# Designing a minibinder for a Borreliaceae cytosolic protein

The target is a cytosolic protein from Borreliaceae, or possibly one domain of it.

Target sequence: MRQEKTSKMPFNKVVDRRLKVFWVIQKLQHNYFKNKKKYSLKNVVMMVNSILEKKGFKTVTKRTIQSDIKNFEEIGLLKTNFNPLGKNNGSFTYYIINKTLEKIANKAISKTYFIQKKKT

Starting binder: NEEEEERRRKRRFIIFIIIFLAAFIVDTIDIDASEEEVDRLVAKMDRTESVEEVIQIFVEFLKENASDDETREYIGEAEEFAEDILEELQ

Folding the sequences together gives this model.
């Protein structure tokens, strides 16, 4: 899903940031499941901050993004999964998005795009 | 109990979606509220535990800051979407 480029400063920075966090996690999870490309929280933070910088916004800390992810866990939108990499290889963390709730969230994102389109 | 906790989680998810839609609607319709007034609106909605109350808070905000037919239309669309979500979640 791609948003129109005409947007100005977001009405609420927390809401906008959480949308970016969700979108980044969707992309990383898709790439992990499709192409076996592992990722970490560091990748989530880097990608979100890259988007923020391109839009002219201040970057945020790892702790801020962890708080966003915790909120998504609390409402059931995703959960954290730990996958061991075998003996002596440690593990990695990835997120599993609730498919039913993801569908609803994607509908809400599409609705906002439709509303903005009507105004233009 | 586990059934009640699941119901609460679903309610919190719905409120999360309503806040998201409200924030985007406010950004789209160019209302005269200040950034601080909008931050207070979002914080107030986020503290609320009732879907009905969250919607009422948003409706009251729009009545104070917007009055045209387009604004009323968007409130109606948001309410319909929230009802559809409740039905999908059982």
């Amino acid at each position: 899903m791609r948003q129109e480029k005409t947007s100005k400063m977001p009405f609420n920075k927390v809401v906008d940031r959480r949308l970016k966090v969700f979108w980044v996690i969707q992309k990383l999870q898709h790439n992990y499941f499709k192409n076996k490309k592992k990722y970490s929280l560091k990748n989530v933070v880097m990608m979100v901050n890259s988007i923020l910088e391109k839009k002219g916004f201040k970057t945020v800390t790892k702790r801020t993004i962890q708080s966003d992810i915790k909120n998504f866990e609390e409402i059931g939108l995703l959960k954290t999964n730990f996958n061991p990499l075998g003996k002596n290889n440690g593990s990695f963390t990835y997120y599993i998005i609730n498919k039913t709730l993801e569908k609803i969230a994607n509908k809400a994102i599409s609705k906002t795009y439709f509303i903005q389109k009507k105004k233009t | 109990n586990e059934e009640e906790e699941e119901r609460r989680r679903k309610r919190r998810f719905i409120i999360f979606i309503i806040i998201f839609l409200a924030a985007f609607i406010v950004d789209t319709i160019d209302i005269d509220a200040s950034e601080e007034e909008v931050d207070r609106l979002v914080a107030k909605m986020d503290r609320t535990e009732s879907v009905e109350e969250v919607i009422q808070i948003f409706v009251e905000f729009l009545k104070e800051n917007a009055s045209d037919d387009e604004t009323r239309e968007y409130i109606g669309e948001a309410e319909e979407f929230a009802e559809d979500i409740l039905e999908e979640l059982q």

The structures and binding effects here are a model's informed guesses, and none has been measured.

## Candidate 1

For this binder, I17->K, V42->S and E88->W together are predicted to hinder binding severely. No reliable complex emerges, so only the old contacts offer clues. Binder I17 lies against target A105 and A108, V42 against target F11 and N12, and E88 forms a salt bridge with target K107. Putting polar groups at hydrophobic contacts while removing a charge pair is plausibly costly. The starting binder remains the template.

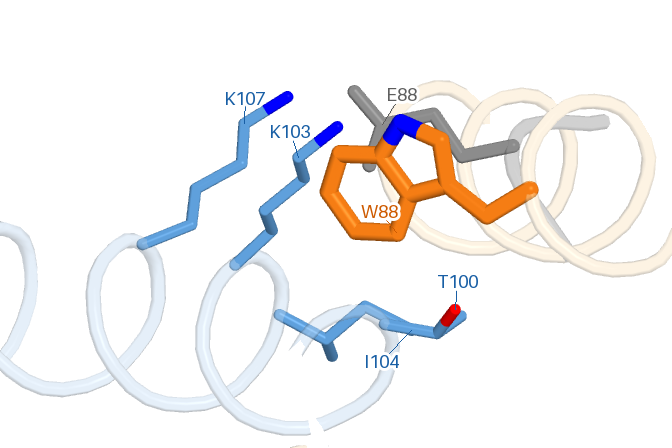
Binder E88->W near target I104 and K107, with the old side chain gray, the new one orange and target residues blue. These views use one predicted model apiece and draw its polar contacts as dashes; a bond that most other predictions lack is treated as absent in the text.

## Candidate 2

Swapped into the template, F13->W and E70->Y impair predicted binding, leaving the placement uncertain. Binder F13 sits among target I75, L101 and I104, where tryptophan may be too bulky. Tyrosine also cannot reproduce E70's salt bridge to target K119. Either could be responsible, and neither is kept.

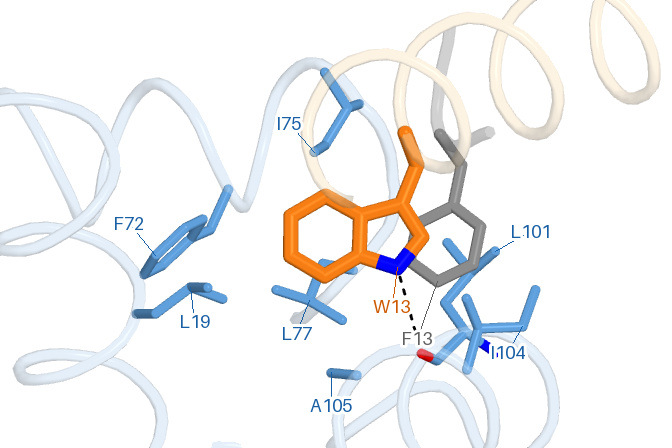
Binder F13->W amid target I75, L77, L101 and I104.

## Candidate 3

Introduced together, L21->I, V26->A and L89->I are a predicted setback, with no dependable binding geometry. The original side chains touch target A108 and K111, F11, and I104, respectively. Alanine offers less surface to target F11, and isoleucine branches closer to the backbone than leucine, so even these mild mutations may disturb the fit. The template stays.

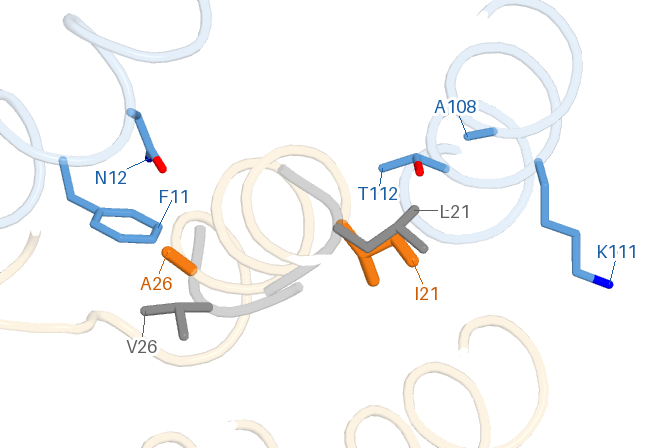
Binder L21->I and V26->A near target F11, A108 and K111.

## Candidate 4

The combination I19->M, E88->D and L89->R is expected to hinder binding and is dropped. The model cannot place it with confidence. Binder I19 only grazes target V15, but E88 and L89 both cover target I104. Aspartate may fall short of E88's partner, target K107, while arginine brings charge to a hydrophobic spot.

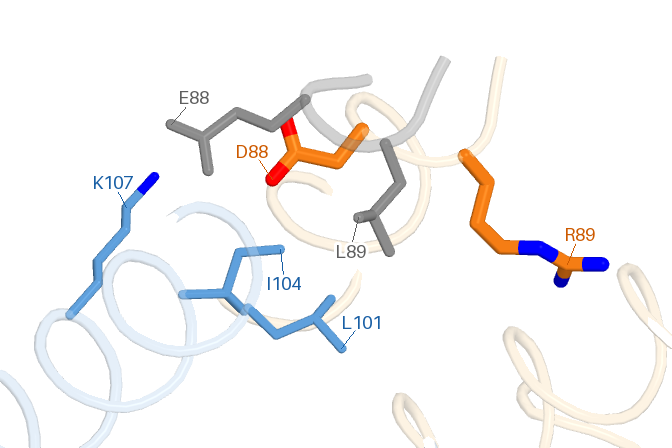
Binder E88->D and L89->R beside target I104 and K107.

## Candidate 5

Swapped into the template, F16->W, F24->I and D30->N leave predicted binding about the same. Binder W16 keeps target I75 but loses F72. I24 keeps target T112 and trades Q116 for F11, while loop position 30 has no steady contact either way. Small gains and losses may cancel, and the template is unchanged.

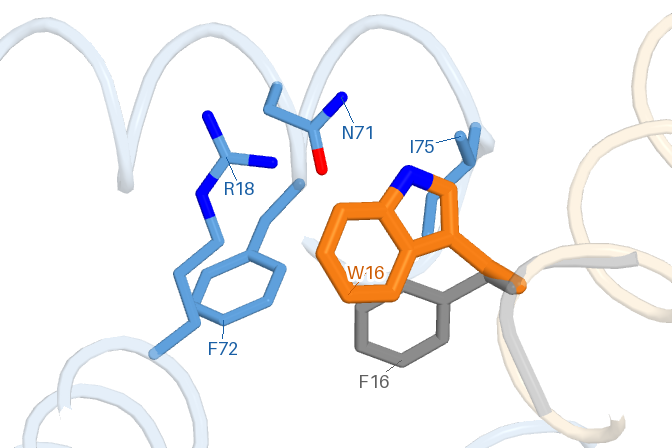
Binder F16->W near target F72 and I75.

## Candidate 6

Introduced into this binder, I17->L, F20->I and F81->I are a predicted improvement. Binder F20 spans target V15, L19, A108, I109 and T112, whereas I20 touches just L19. L17 retains target A105, and position 81 moves from target K107 and A108 to K111. Elsewhere, binder R12 gains a salt bridge to target E74.

The mutated positions touch less, so contacts alone do not explain the gain. Perhaps smaller side chains let the helices seat better. This candidate becomes the template.

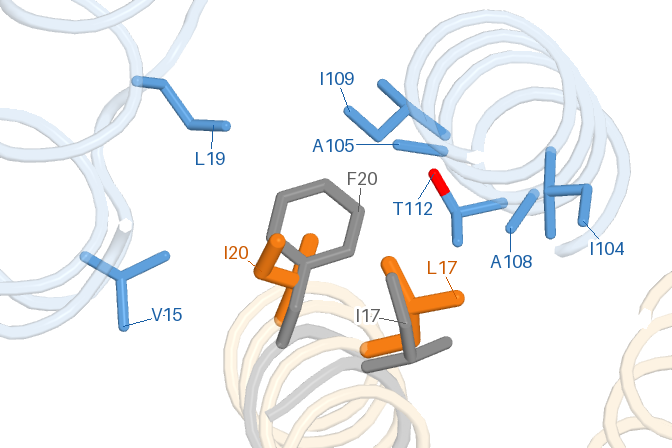
Binder F20->I and I17->L facing target V15, L19, A105 and I109.

## Candidate 7

For this binder, F13->L, I20->T and V42->I are predicted to hinder binding badly, and no trustworthy complex results. Leucine may underfill F13's site among target I75, L101, I104 and A105. Threonine puts a hydroxyl near target L19, and isoleucine adds bulk by target N12 and V15. All three are discarded, with the blame unresolved.

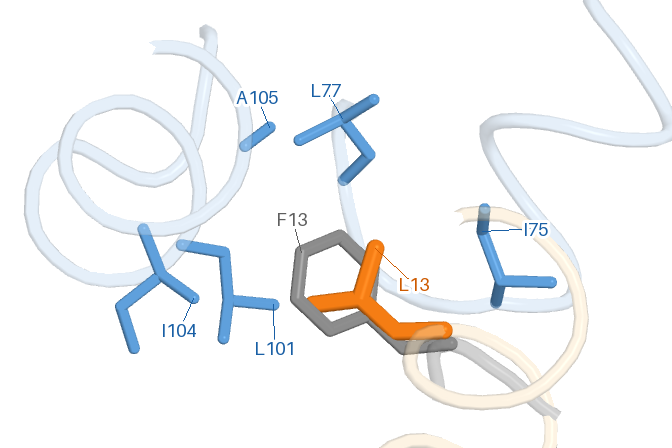
Binder F13->L among target I75, L101, I104 and A105.

## Candidate 8

Swapped into the template, A23->M and F24->I greatly boost predicted binding. Binder position 23 keeps target V15 and exchanges F11 for N12. I24 retains target T112 and Y113, giving up the ring's contacts with F11 and Q116. Binder L17 and I20 now both reach target I109, although the salt bridge to target E74 disappears.

A flexible methionine beside a compact isoleucine probably fits this hydrophobic surface more closely. Neither is tested alone, and both enter the template.

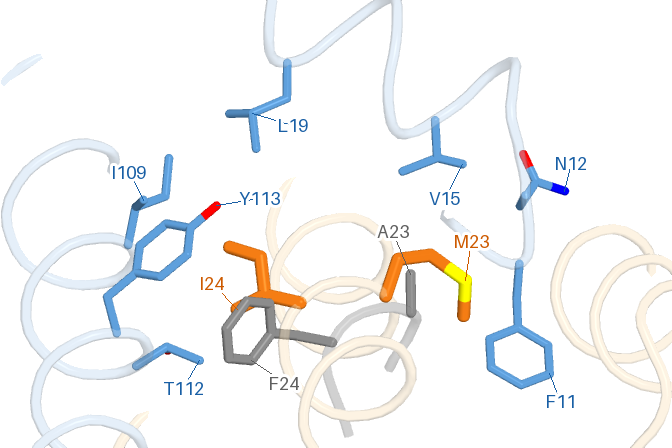
Binder F24->I and A23->M near target N12, V15, T112 and Y113.

## Candidate 9

Introduced together, I20->W, V26->M and E73->Y are a major predicted setback. Binder W20 reaches target F22 but loses I109, as does L17, and F13 loses target I75. M26 still touches target F11, while Y73 forfeits a salt bridge to target K119. The large ring may push the first helix out of position. The template stands.

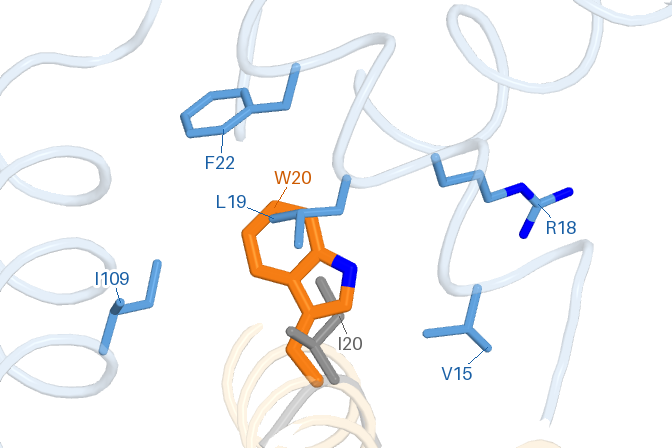
Binder I20->W near target L19, F22 and I109.

## Candidate 10

The set D27->Q, E35->D and E88->P is expected to hinder binding strongly and is rejected. Binder Q27 trades a hydrogen bond to the backbone of target F11 for one to Q116, and D35 loses already marginal contacts. P88 loses the salt bridge to target K107 and may distort its helix. The whole binder shifts, taking L17 off target A105 and I109.

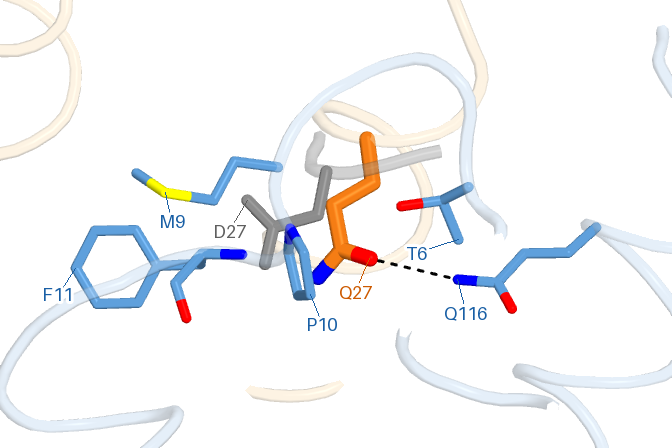
Binder D27->Q near target P10, F11 and Q116.

## Candidate 11

Swapped into the template, R12->K, L21->I and T28->Q boost predicted binding. Binder K12 stays against target I75, and position 21 moves from target A108 and I109 to T112. Where T28 rested against target Q116, Q28 hydrogen-bonds to the backbone of target T112 and Y113.

Glutamine's longer reach and amide group are an appealing explanation, though its contribution is not isolated. All three are carried forward.

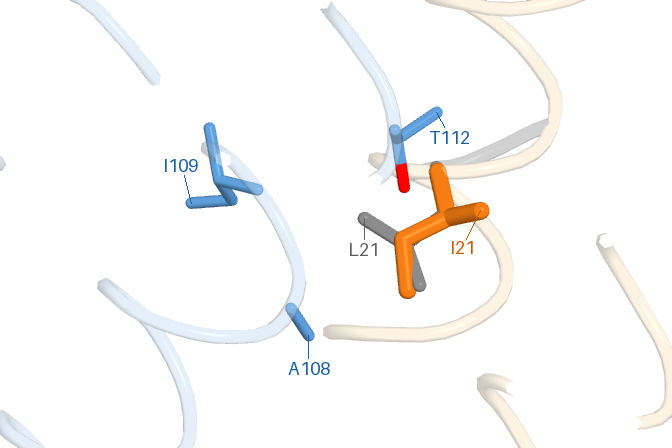
Binder L21->I beside target A108, I109 and T112.

## Candidate 12

Introduced into this binder, D27->R, V51->Q and Y74->K are a large predicted setback, with no credible placement. In the template, D27 hydrogen-bonds to the backbone of target F11, while Y74 rests on target I115 and hydrogen-bonds to Q116. Both bonds are at risk. Binder V51 has no steady target contact, so any harm there may come through the fold. Nothing is kept.

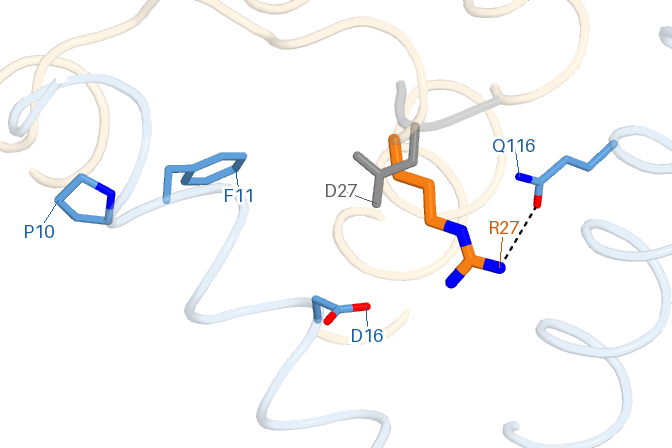
Binder D27->R near target P10, F11 and D16.

## Candidate 13

For this binder, I25->V, D27->R and I85->V are roughly neutral in predicted binding. The shorter valines give up target I115 and A108, respectively. Binder R27 loses the backbone bond to target F11 but gains one to T6 and a salt bridge to target D16, albeit near the like-charged K20. These trades may balance out, and the template stays.

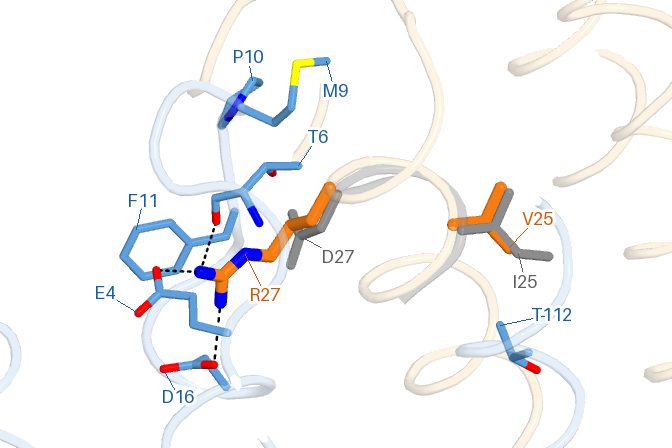
Binder D27->R and I25->V near target T6, F11, D16 and T112.

## Candidate 14

Swapped into the template, I20->F, I29->T and V42->A sharply impair predicted binding. Binder F20 touches target V15, R18 and L19 but leaves I109, echoing the tryptophan in candidate 9. A42 loses target V15, and T29 merely brushes target Q116. Binder V26, D27 and I31 also lose their hold on target F11. Crowding at position 20 and a gap at 42 could both contribute. The set is dropped.

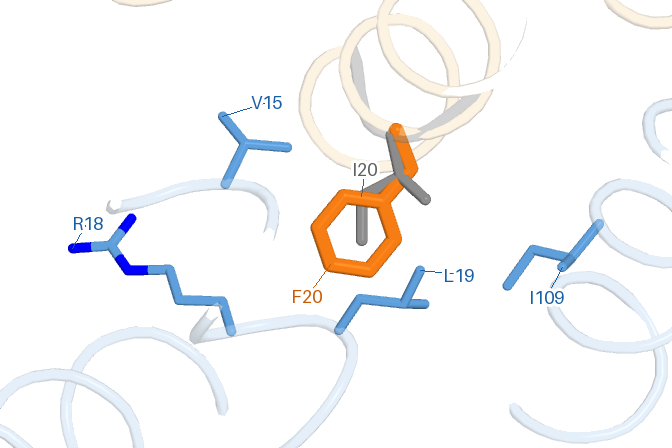
Binder I20->F among target V15, R18, L19 and I109.

## Candidate 15

Introduced together, F13->M, V38->M and Y74->L are a severe predicted setback and are discarded. Binder M13 keeps target I75 but trades L101 for L77, and M38 remains on target F11. L74 cannot make tyrosine's hydrogen bond to target Q116. The binder shifts and L17 loses target A108 and I109, suggesting that one or both rings help hold its position.

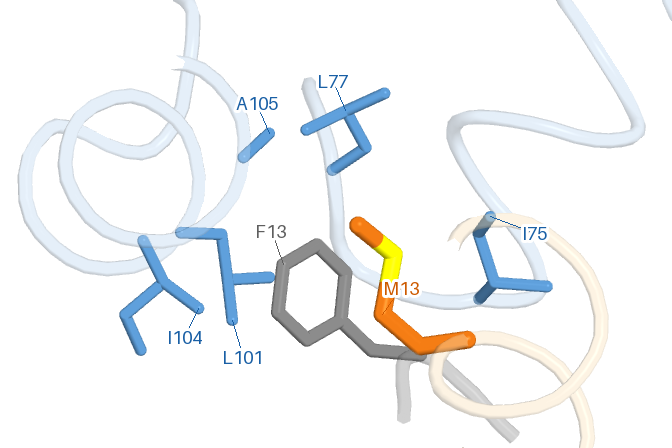
Binder F13->M near target I75, L77 and L101.

## Candidate 16

For this binder, D27->R with Y74->K is expected to hinder binding. Binder R27 pairs with target D16, near K20, instead of bonding to the F11 backbone. K74 keeps target I115 but loses the Q116 hydrogen bond and approaches the like-charged K119. The drop is milder than in candidate 12, implicating that candidate's extra V51->Q. The template is retained.

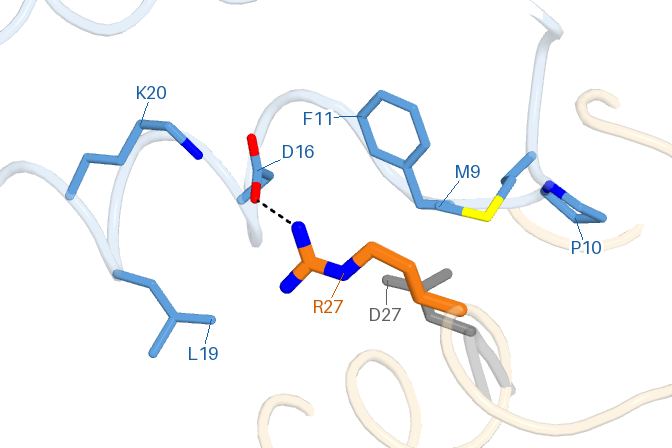
Binder D27->R near target M9, D16 and K20.

## Candidate 17

Swapped into the template, F13->Y, Q28->K and E35->D heavily impair predicted binding, leaving no convincing complex. Tyrosine may bury a hydroxyl near target I75 and L101, and lysine may fail to reproduce Q28's bonds to the backbone of target T112 and Y113. Binder E35 only skims target P10 and F11, making it a less obvious suspect. None is adopted.

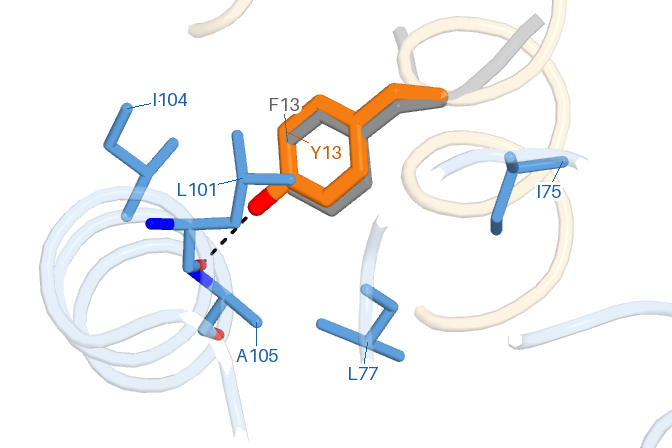
Binder F13->Y amid target I75, L77 and L101.

## Candidate 18

Introduced into this binder, D27->R and I29->L are predicted to be about neutral. Binder R27 lies against target M9 and F11 in place of the old backbone bond, and position 29 still has no steady contact. Binder E35 gains a salt bridge to target K13, perhaps offsetting packing lost around target F11. The template stays, and R27 again looks tolerable, which points toward Y74->K in candidate 16.

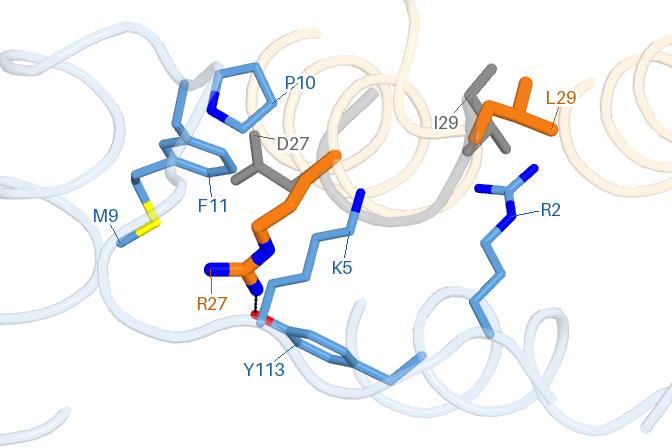
Binder D27->R and I29->L near target M9, F11 and Y113.

## Candidate 19

For this binder, Y74->K and D84->E are predicted to hinder binding and are not kept. Binder E84 preserves the salt bridge to target K111. K74 still touches target I115 but loses the hydrogen bond to Q116, and binder D27 loses its bond to the target F11 backbone. Given candidate 16, removing the tyrosine is the likelier cause.

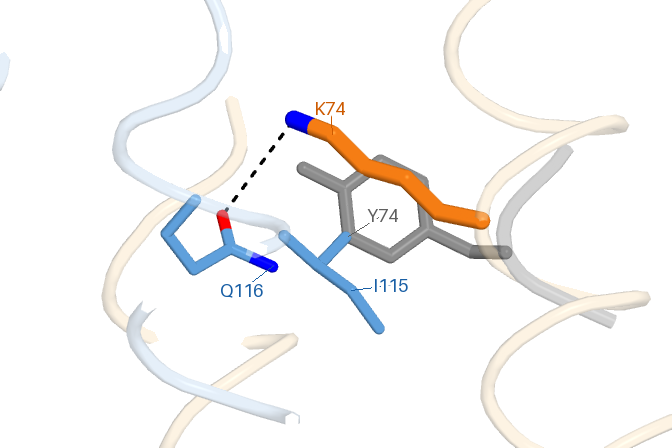
Binder Y74->K beside target I115 and Q116.

## What this target wants

The best design is candidate 11, with a confidently modelled interface and far better predicted binding than the start. It carries R12->K, I17->L, F20->I, L21->I, A23->M, F24->I, T28->Q and F81->I.

Final binder: NEEEEERRRKRKFIIFLIIIIAMIIVDQIDIDASEEEVDRLVAKMDRTESVEEVIQIFVEFLKENASDDETREYIGEAEEIAEDILEELQ

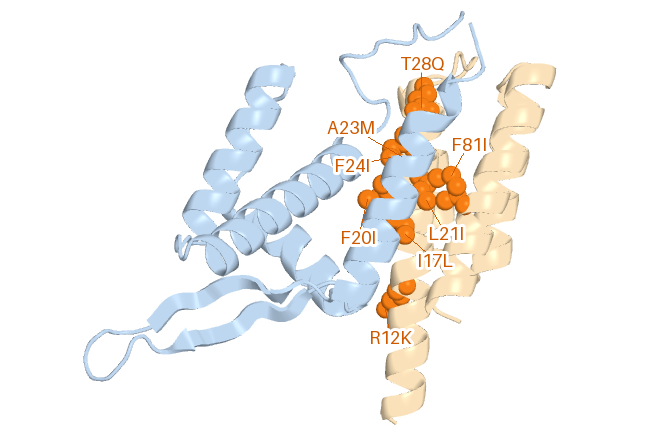
The final complex, with the target pale blue, the binder pale orange and side chains that differ from the start shown as orange spheres.

The predictions favor a first helix with a mostly aliphatic middle. Binder L17, I20, I21 and I24 cover the patch formed by target L19, A105, A108, I109, T112 and Y113, with M23 against target N12 and V15. Phenylalanine is favored at binder position 13, by target I75 and L101: every candidate replacing it fares worse, though always with other mutations present. On the fourth helix, hydrophobic I81, I85 and L89 cover the stretch from target I104 to T112.

Around this core, the favored design has Q28 bonding to the target backbone, Y74 bonding to target Q116, and acidic D84 and E88 facing target K111 and K107. Binder V26, V38 and V42 supply nonpolar contacts to target F11 and V15, while position 27 tolerates aspartate or arginine.

The predictions argue against aromatic rings at binder position 20, lysine at 74, glutamine at 51, polar residues at the hydrophobic contacts and proline within the fourth helix. Because the mutations come in groups, these are trends rather than rules for single residues.